# One nanobody, one regulator: reading an interface mutation by mutation

A single lysine on the target draws attention from several parts of the binder at once: an aliphatic side chain, a tyrosine, an asparagine and a glutamate all reach it. It lies in a helix, with greasy residues nearby and more lysines further along the site. The target is a Cro/Cl family transcriptional regulator from Bacillota, and the binder is a nanobody. Every structure here is predicted, and the verdicts on binding are computed from those structures, not measured.

Target sequence: MYQRIRDLREDNDFTQKFVAEKLSFSSTNYAKIERGEVVLTAEILIKLSALYNVSTDYILGLSDCSQRIKQKIK

Starting nanobody sequence: EVQLQASGGGLVQAGGSLRLSCAASRSLLSFIILGWYRQAPGKQRELVASIVGPNVEVYPDSVKGRFAISRDNAENTVYLQMNSLKPEDTAVYYCNTLDYDKNEFWGQGTQVTVSS

Predicted complex (target, then binder):
């Protein structure tokens, strides 16, 4: 169960469809990600971390610190 | 209000390349997402490329390896380099942004036509 992924989306008032579209997930697969029914890949974590500007450790529940380490601007 | 001006579309033979430009009326650094979408007649609009945050590029499988998004922050311009174009890439292409207040902005489209 990845409660923080759902909480981040709801806190930003995004629908599942909106996030799935913006990050190139199928709507069905994105719903499974929030329910913890698929393995979180690095790709999923990188995209969600970038969208919400939170650390991957925060998303995974490994830390309560949401701050990201300095990001390179591409 | 943000203005996004897309340009660079045209007619190209299959296998060819085009580069689209999108000039923004404010700093690109004020946006969370910079993106390109396309819509063919009778189809839903779909994402073709985006930059999420400072450095994460997103591509659907249909264009991965053929399209590349980039930006020039000094010129407030987003680019889409389209290589190895196929007839199924024929569509109107739109630039799109999402700002930190979660406002979404759309440019006018530019037509890309790929002949076989």
């Amino acid at each position: 169960m990845y409660q923080r992924i759902r909480d981040l989306r709801e806190d930003n008032d995004f629908t599942q469809k909106f996030v799935a579209e913006k990050l190139s997930f199928s709507s069905t697969n994105y719903a499974k990600i929030e329910r913890g029914e698929v393995v979180l890949t690095a790709e999923i974590l990188i995209k969600l971390s970038a969208l919400y500007n939170v650390s991957t450790d925060y998303i995974l529940g490994l830390s309560d610190c949401s701050q990201r380490i300095k990001q390179k601007i591409k | 209000e943000v203005q996004l001006q897309a340009s660079g579309g045209g007619l190209v033979q299959a296998g060819g390349s085009l580069r689209l430009s999108c000039a923004a009326s404010r700093s690109l650094l004020s946006f969370i997402i910079l993106g390109w979408y396309r819509q063919a007649p009778g189809k839903q609009r779909e994402l073709v490329a985006s930059i999420v945050g400072p450095n994460v590029e997103v591509y659907p499988d249909s264009v991965k390896g053929r399209f590349a998004i980039s930006r020039d922050n000094a010129e407030n311009t987003v680019y889409l380099q389209m290589n190895s174009l196929k007839p199924e890439d024929t569509a109107v292409y739109y630039c799109n942004t999402l700002d930190y207040d979660k406002n979404e902005f759309w440019g006018q489209g530019t037509q890309v036509t790929v002949s076989s």

Numbering runs sequentially along each chain, not by an antibody scheme. The shared lysine is the target's Lys22. Each mutant below changes one residue of the current template, which is at first the starting nanobody. A mutation stays only if the mutant is predicted to bind better than the template.

## V56R

Val56 sits in CDR2 of the binder, against the target's Ile46, Lys47 and Ala50. The mutation replaces a small, greasy side chain with a long, positively charged one. Suppose V56R is present. Does this nanobody become a poorer binder of the target?

Prediction: Yes, a much poorer one. The template keeps Val56.

Arg56 still reaches Ile46 and Ala50 but loses Lys47, and the binder's Arg71 drops its H-bond to the backbone of Lys74. A likely reason is charge: arginine brings a positive group to a greasy patch beside a lysine.

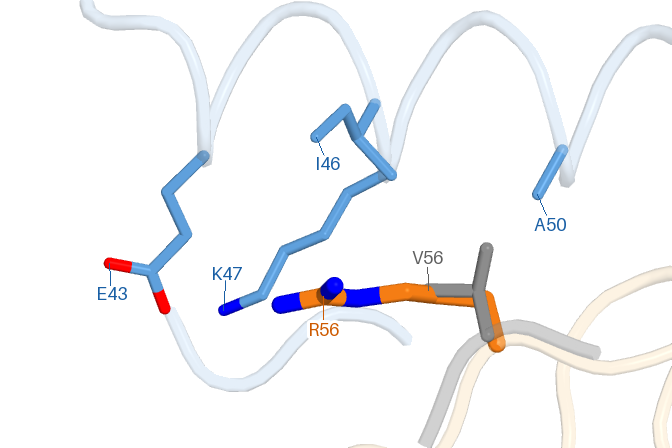
Close-up of V56R with the target's Glu43, Ile46, Lys47 and Ala50; the old side chain is gray, the new one orange and the target's residues blue. Each close-up shows one of several predicted models, with close polar atoms joined by dashes; the text goes by what most predictions agree on, which may be fewer bonds.

## V56L

The same valine, with the same three neighbors, now becomes leucine, which is also greasy but slightly larger. How does V56L look for binding?

Prediction: Poor; binding deteriorates. Val56 stays in the template.

Leu56 keeps all three contacts, and the binder's Asn55 even gains one with Lys74. The contacts therefore don't explain the loss. The extra bulk may fit less well, but that is only a guess.

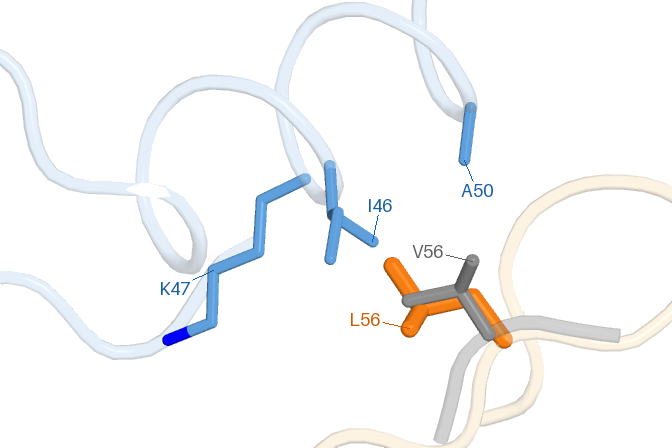
Close-up of V56L with the target's Ile46, Lys47 and Ala50.

## I33Y

Ile33, in CDR1, rests against the target's Lys22 and Leu51. Tyrosine is larger and aromatic, and it carries a hydroxyl group. Is this nanobody a worse binder after I33Y than the template is?

Prediction: No, it binds better. Tyr33 joins the template.

Tyr33 stays against Lys22 and adds an H-bond to that residue's backbone, while the contact with Leu51 goes. Elsewhere, Glu104 now meets Phe18, and Val56 leaves Lys47. The likely gain is that tyrosine offers both a broad ring and a polar group, where isoleucine offers only grease.

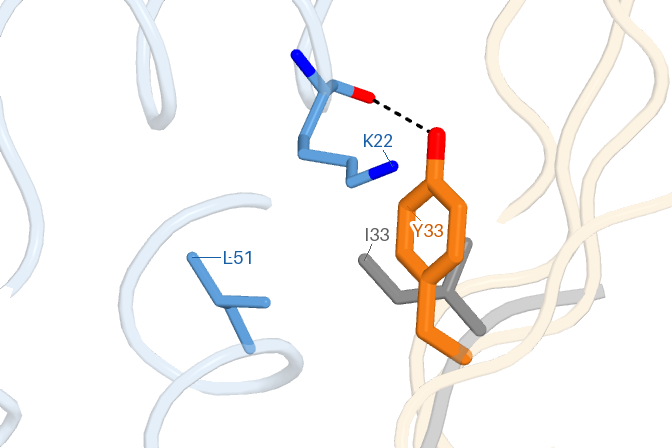
Close-up of I33Y with the target's Lys22 and Leu51.

## N55F

Asn55, in CDR2, makes an H-bond to the backbone of the target's Lys72. Phenylalanine is bulkier and has no polar group in its side chain. Is the N55F mutant a weaker or stronger partner for the target?

Prediction: Weaker, it appears. The template keeps Asn55.

Phe55 settles into no lasting contact with the target. The probable reason is polarity, since a phenylalanine side chain cannot replace the lost H-bond.

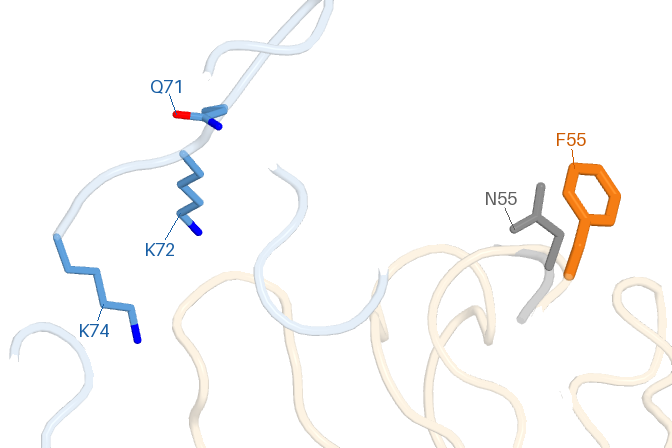
Close-up of N55F with the target's Gln71, Lys72 and Lys74.

## L98E

Leu98, in CDR3, lies against the target's Phe18, one greasy side chain on another. The mutation puts a negative charge there. Suppose L98E is present. Is the result a poorer binder?

Prediction: Yes, and by a wide margin. Leu98 stays.

The model does not place Glu98 reliably, so its new contacts cannot be read. The likeliest reason is that a charged group is a poor partner for an aromatic ring that had a greasy neighbor.

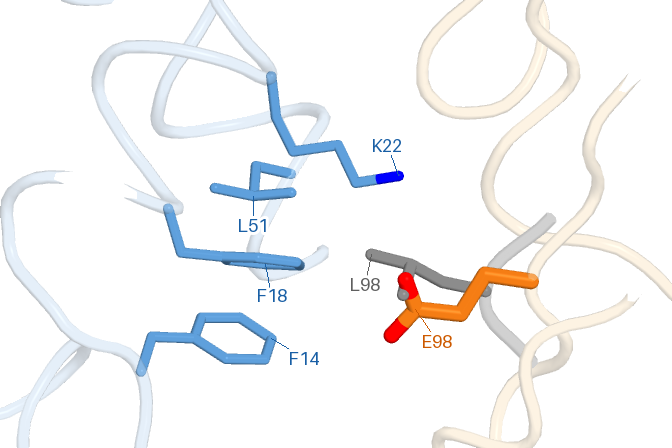
Close-up of L98E with the target's Phe14, Phe18, Lys22 and Leu51.

## V52T

Val52, in CDR2, touches the target's Leu23, Ala50 and Leu51. Threonine is about the same size but swaps a methyl group for a hydroxyl. How does V52T look for binding?

Prediction: Unfavorable; binding weakens. The template keeps Val52.

Thr52 holds Ala50 and Leu51 but loses Leu23. Val56 regains Lys47, while Lys102 gives up an H-bond to Asn12. Since size hardly changes, the added polarity in a greasy pocket is the likelier cause.

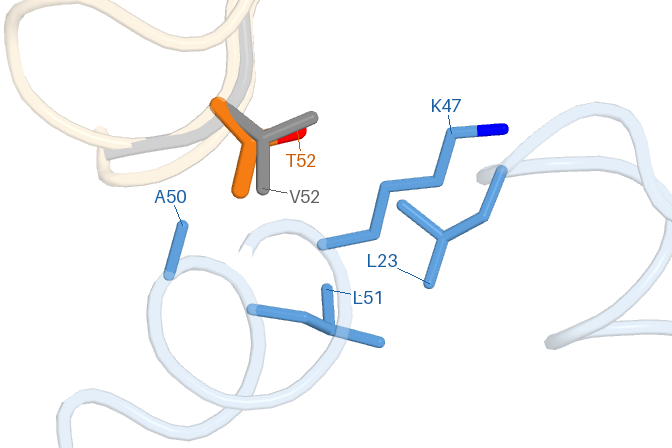
Close-up of V52T with the target's Leu23, Lys47, Ala50 and Leu51.

## L98F

Leu98 against Phe18 is tested again, this time with a larger, aromatic side chain that remains greasy. Is this nanobody a worse binder after L98F than the template is?

Prediction: Yes, it binds worse. Leu98 remains.

Phe98 touches more of the target than leucine does: Phe14, Phe18, Lys22 and Leu51. The one listed loss is Glu104's contact with Phe18. The contact picture does not account for the result, though the larger ring may fit at some cost it doesn't show.

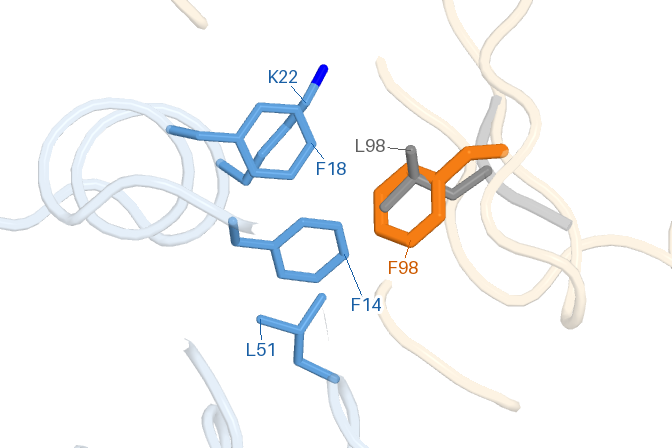
Close-up of L98F with the target's Phe14, Phe18, Lys22 and Leu51.

## S50Y

Ser50, in CDR2, only grazes the target's Lys22. Tyrosine is far larger and could reach further. Is the S50Y mutant a weaker or stronger partner?

Prediction: Much weaker, it appears. Ser50 stays in the template.

Tyr50 does gain an H-bond to Lys22 and lies against it, and Tyr37 gains an H-bond to Glu21. But Tyr33 loses its H-bond to the backbone of Lys22, Leu47 leaves Ser24, and Glu104 leaves Phe18. The added bulk probably disturbs neighbors that were already well placed.

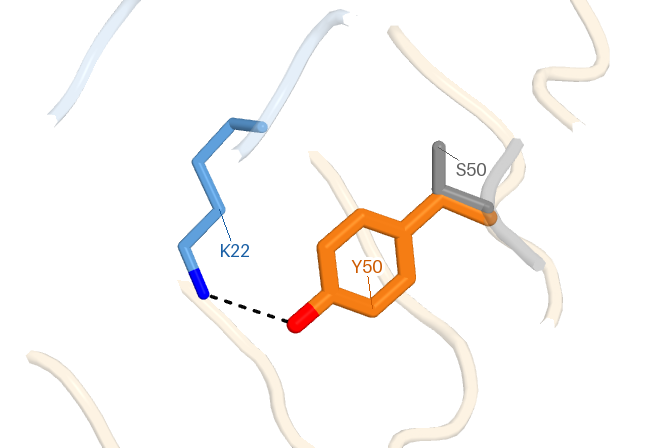
Close-up of S50Y with the target's Lys22.

## E57Y

Glu57, in CDR2, forms a salt bridge with the target's Lys74 and rests against it. The mutation gives up that charge for an aromatic ring with a hydroxyl. Suppose E57Y is present. Does the nanobody become a poorer binder?

Prediction: No, a better one. Tyr57 joins Tyr33 in the template.

Tyr57 still lies against Lys74 and now makes an H-bond to its backbone. The ring and the polar group together appear to be worth more here than the salt bridge.

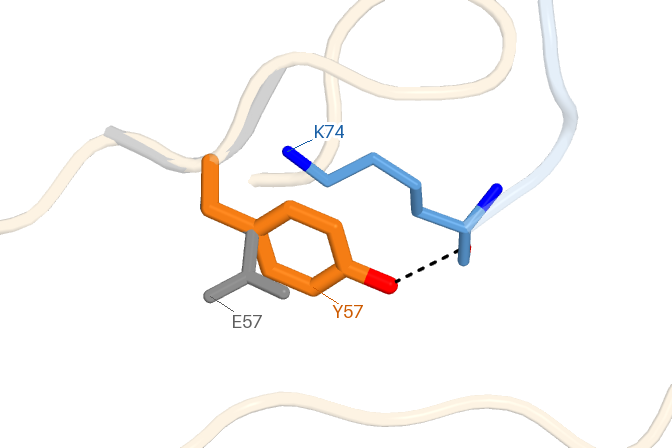
Close-up of E57Y with the target's Lys74.

## K102Y

Lys102, in CDR3, lies against the target's Asn12 and Phe14. Tyrosine removes the positive charge but keeps a polar group. How does K102Y look for binding?

Prediction: Unremarkable, with binding about unchanged. The template keeps Lys102.

Tyr102 holds both neighbors and adds an H-bond to the backbone of Leu51, and Leu98 now touches Lys22. In exchange, Ile32 loses Asn53, Tyr37 no longer lies against Lys22, and Glu104 leaves Phe18. Gains and losses may simply offset each other.

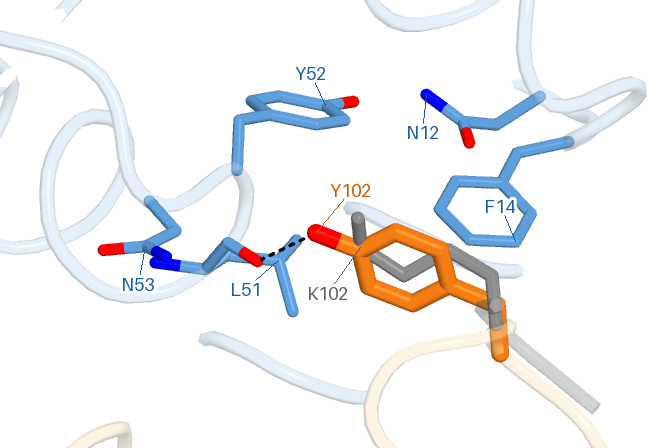
Close-up of K102Y with the target's Asn12, Phe14, Leu51, Tyr52 and Asn53.

## Y33T

Tyr33 makes an H-bond to the backbone of Lys22 and lies against that residue. Threonine keeps a hydroxyl but loses the ring. Is this nanobody a worse binder after Y33T than the template is?

Prediction: Yes, it binds worse. Tyr33 stays.

Thr33 merely brushes Lys22 and Leu51. Ile32 trades Asn53 for Leu51, and Tyr37 no longer rests against Lys22. Threonine is probably too small to do tyrosine's job.

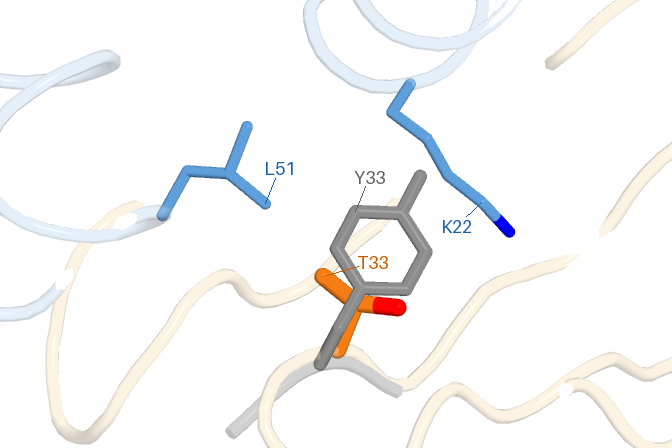
Close-up of Y33T with the target's Lys22 and Leu51.

## G53M

Gly53, in CDR2, has no side chain and just skims the target's Ala50. Methionine adds a long, greasy one. Is the G53M mutant a weaker or stronger partner?

Prediction: Weaker, by a large margin. Gly53 remains.

Met53 finds no stable contact of its own. Val58 gains Ser24, but Val52 loses Leu23, and both Pro54 and Tyr57 lose their H-bonds to the backbone of Lys74. The new bulk likely displaces its neighbors.

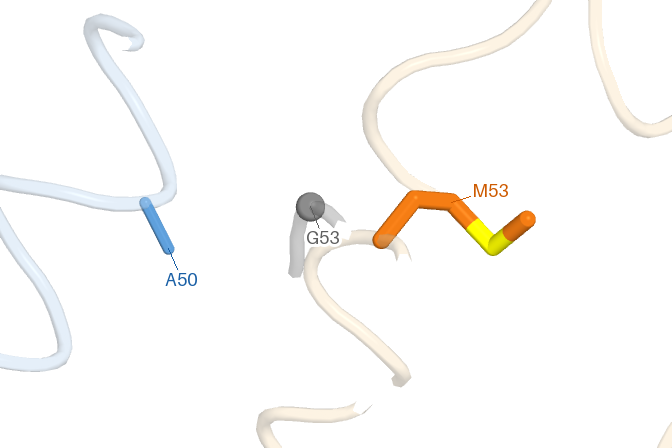
Close-up of G53M with the target's Ala50.

## K102L

Lys102 is again beside Asn12 and Phe14, and this time its replacement is wholly greasy. Suppose K102L is present. Is this a poorer binder?

Prediction: Yes, a poorer one. Lys102 stays.

Leu102 keeps both neighbors and adds Tyr52, but Leu98 loses Phe18. Lysine and tyrosine both carry a polar group and leucine does not, which may be the difference.

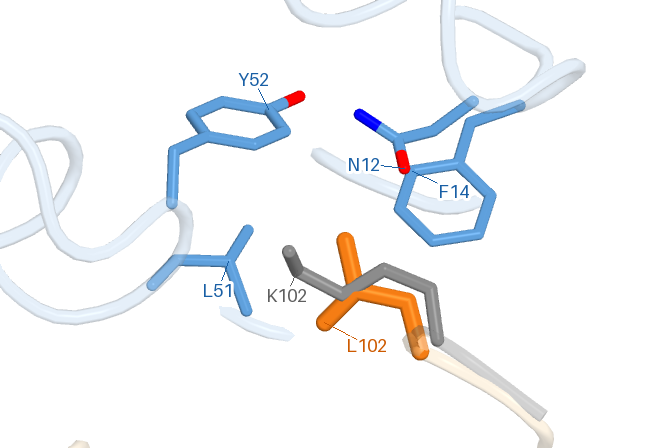
Close-up of K102L with the target's Asn12, Phe14, Leu51 and Tyr52.

## P54V

Pro54, in CDR2, touches the target's Gln71 and Ile73, and its backbone H-bonds with that of Lys74. Valine is also greasy and similar in size. How does P54V look for binding?

Prediction: Discouraging; binding declines. Pro54 stays.

Val54 keeps Gln71 and Ile73 but not the backbone H-bond. Tyr57 loses both its contacts with Lys74, and Arg71 loses its H-bond there. The harm probably comes from this loosened hold on Lys74, not from the side chain's own contacts.

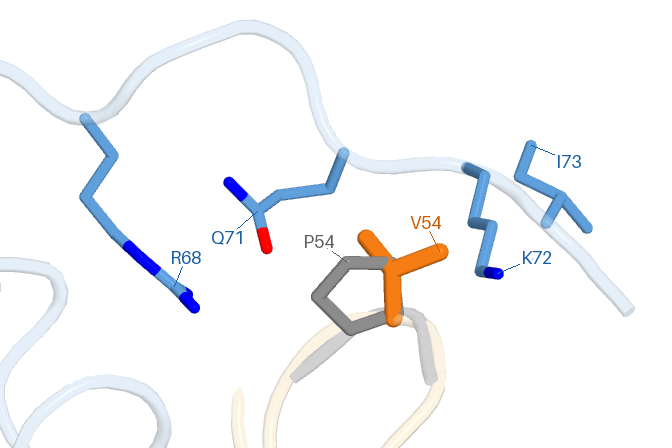
Close-up of P54V with the target's Arg68, Gln71, Lys72 and Ile73.

## N55D

In the current template, Asn55 makes H-bonds to Gln71 and to the backbone of Lys72, and rests against Lys74. Aspartate is nearly the same size but negatively charged. Is this nanobody a worse binder after N55D than the template is?

Prediction: Yes, it binds worse. Asn55 remains.

Despite the lysines nearby, Asp55 makes no durable contact. Pro54 loses Gln71, Ile73 and its backbone H-bond with Lys74, while Lys102 gains Tyr52. The neutral amide seems to suit this spot better than a charge.

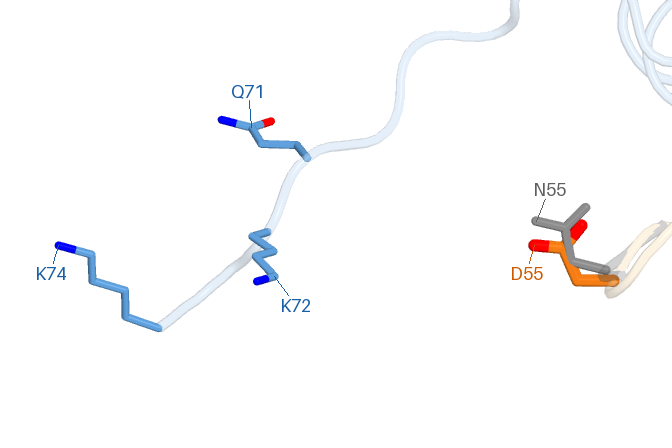
Close-up of N55D with the target's Gln71, Lys72 and Lys74.

## Y57M

Tyr57 lies against Lys74 and makes an H-bond to its backbone. Methionine is greasy and flexible, with neither ring nor hydroxyl. Is the Y57M mutant a weaker or stronger partner?

Prediction: Weaker, it appears. Tyr57 stays.

Met57 still touches Lys74, but the H-bond is gone. Its side chain has no hydroxyl to restore it, which is the likely reason.

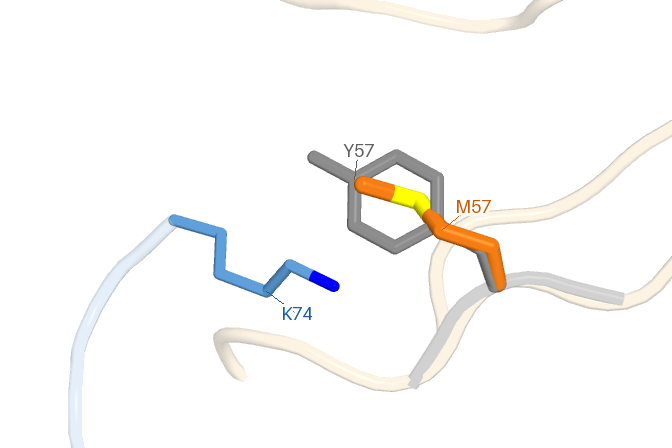
Close-up of Y57M with the target's Lys74.

## The final template

The best design carries two mutations, I33Y and E57Y, and is predicted to bind far better than the starting nanobody. Each was predicted to help when it was added.

Final nanobody sequence: EVQLQASGGGLVQAGGSLRLSCAASRSLLSFIYLGWYRQAPGKQRELVASIVGPNVYVYPDSVKGRFAISRDNAENTVYLQMNSLKPEDTAVYYCNTLDYDKNEFWGQGTQVTVSS

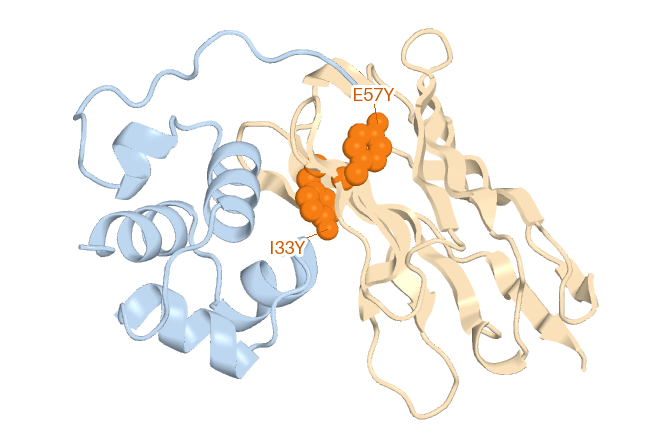
The whole final complex, with the target pale blue, the binder pale orange, and the side chains that differ from the start shown as orange spheres.

## What this target wants from a binder

The predictions favor tyrosine at positions 33 and 57 of the binder. Each pairs a ring with an H-bond to the backbone of a target lysine, Lys22 or Lys74. Isoleucine and threonine do less well at 33, as do glutamate and methionine at 57.

Against the greasy part of the site, the predictions favor modest, greasy side chains: valine at 52 and 56, and leucine at 98. Polarity or charge is disfavored at all three, and extra size doesn't help at 56 or 98 even when contacts are kept or gained.

Around Lys72 and Lys74, they favor keeping Asn55 and Pro54. At 102, lysine and tyrosine look equivalent and leucine worse, which hints at a need for polarity. Ser50 and Gly53 are best left small: they touch little themselves, yet large replacements there cost the most, along with a charge at 56 or 98.

Tyr37, Asn96 and Glu104 also reach Lys22 in the final model, but no mutation tests them, so their importance remains an open question. The broader lesson is that counting contacts is not enough: L98F and S50Y both gain some at their own positions and are still predicted to bind worse.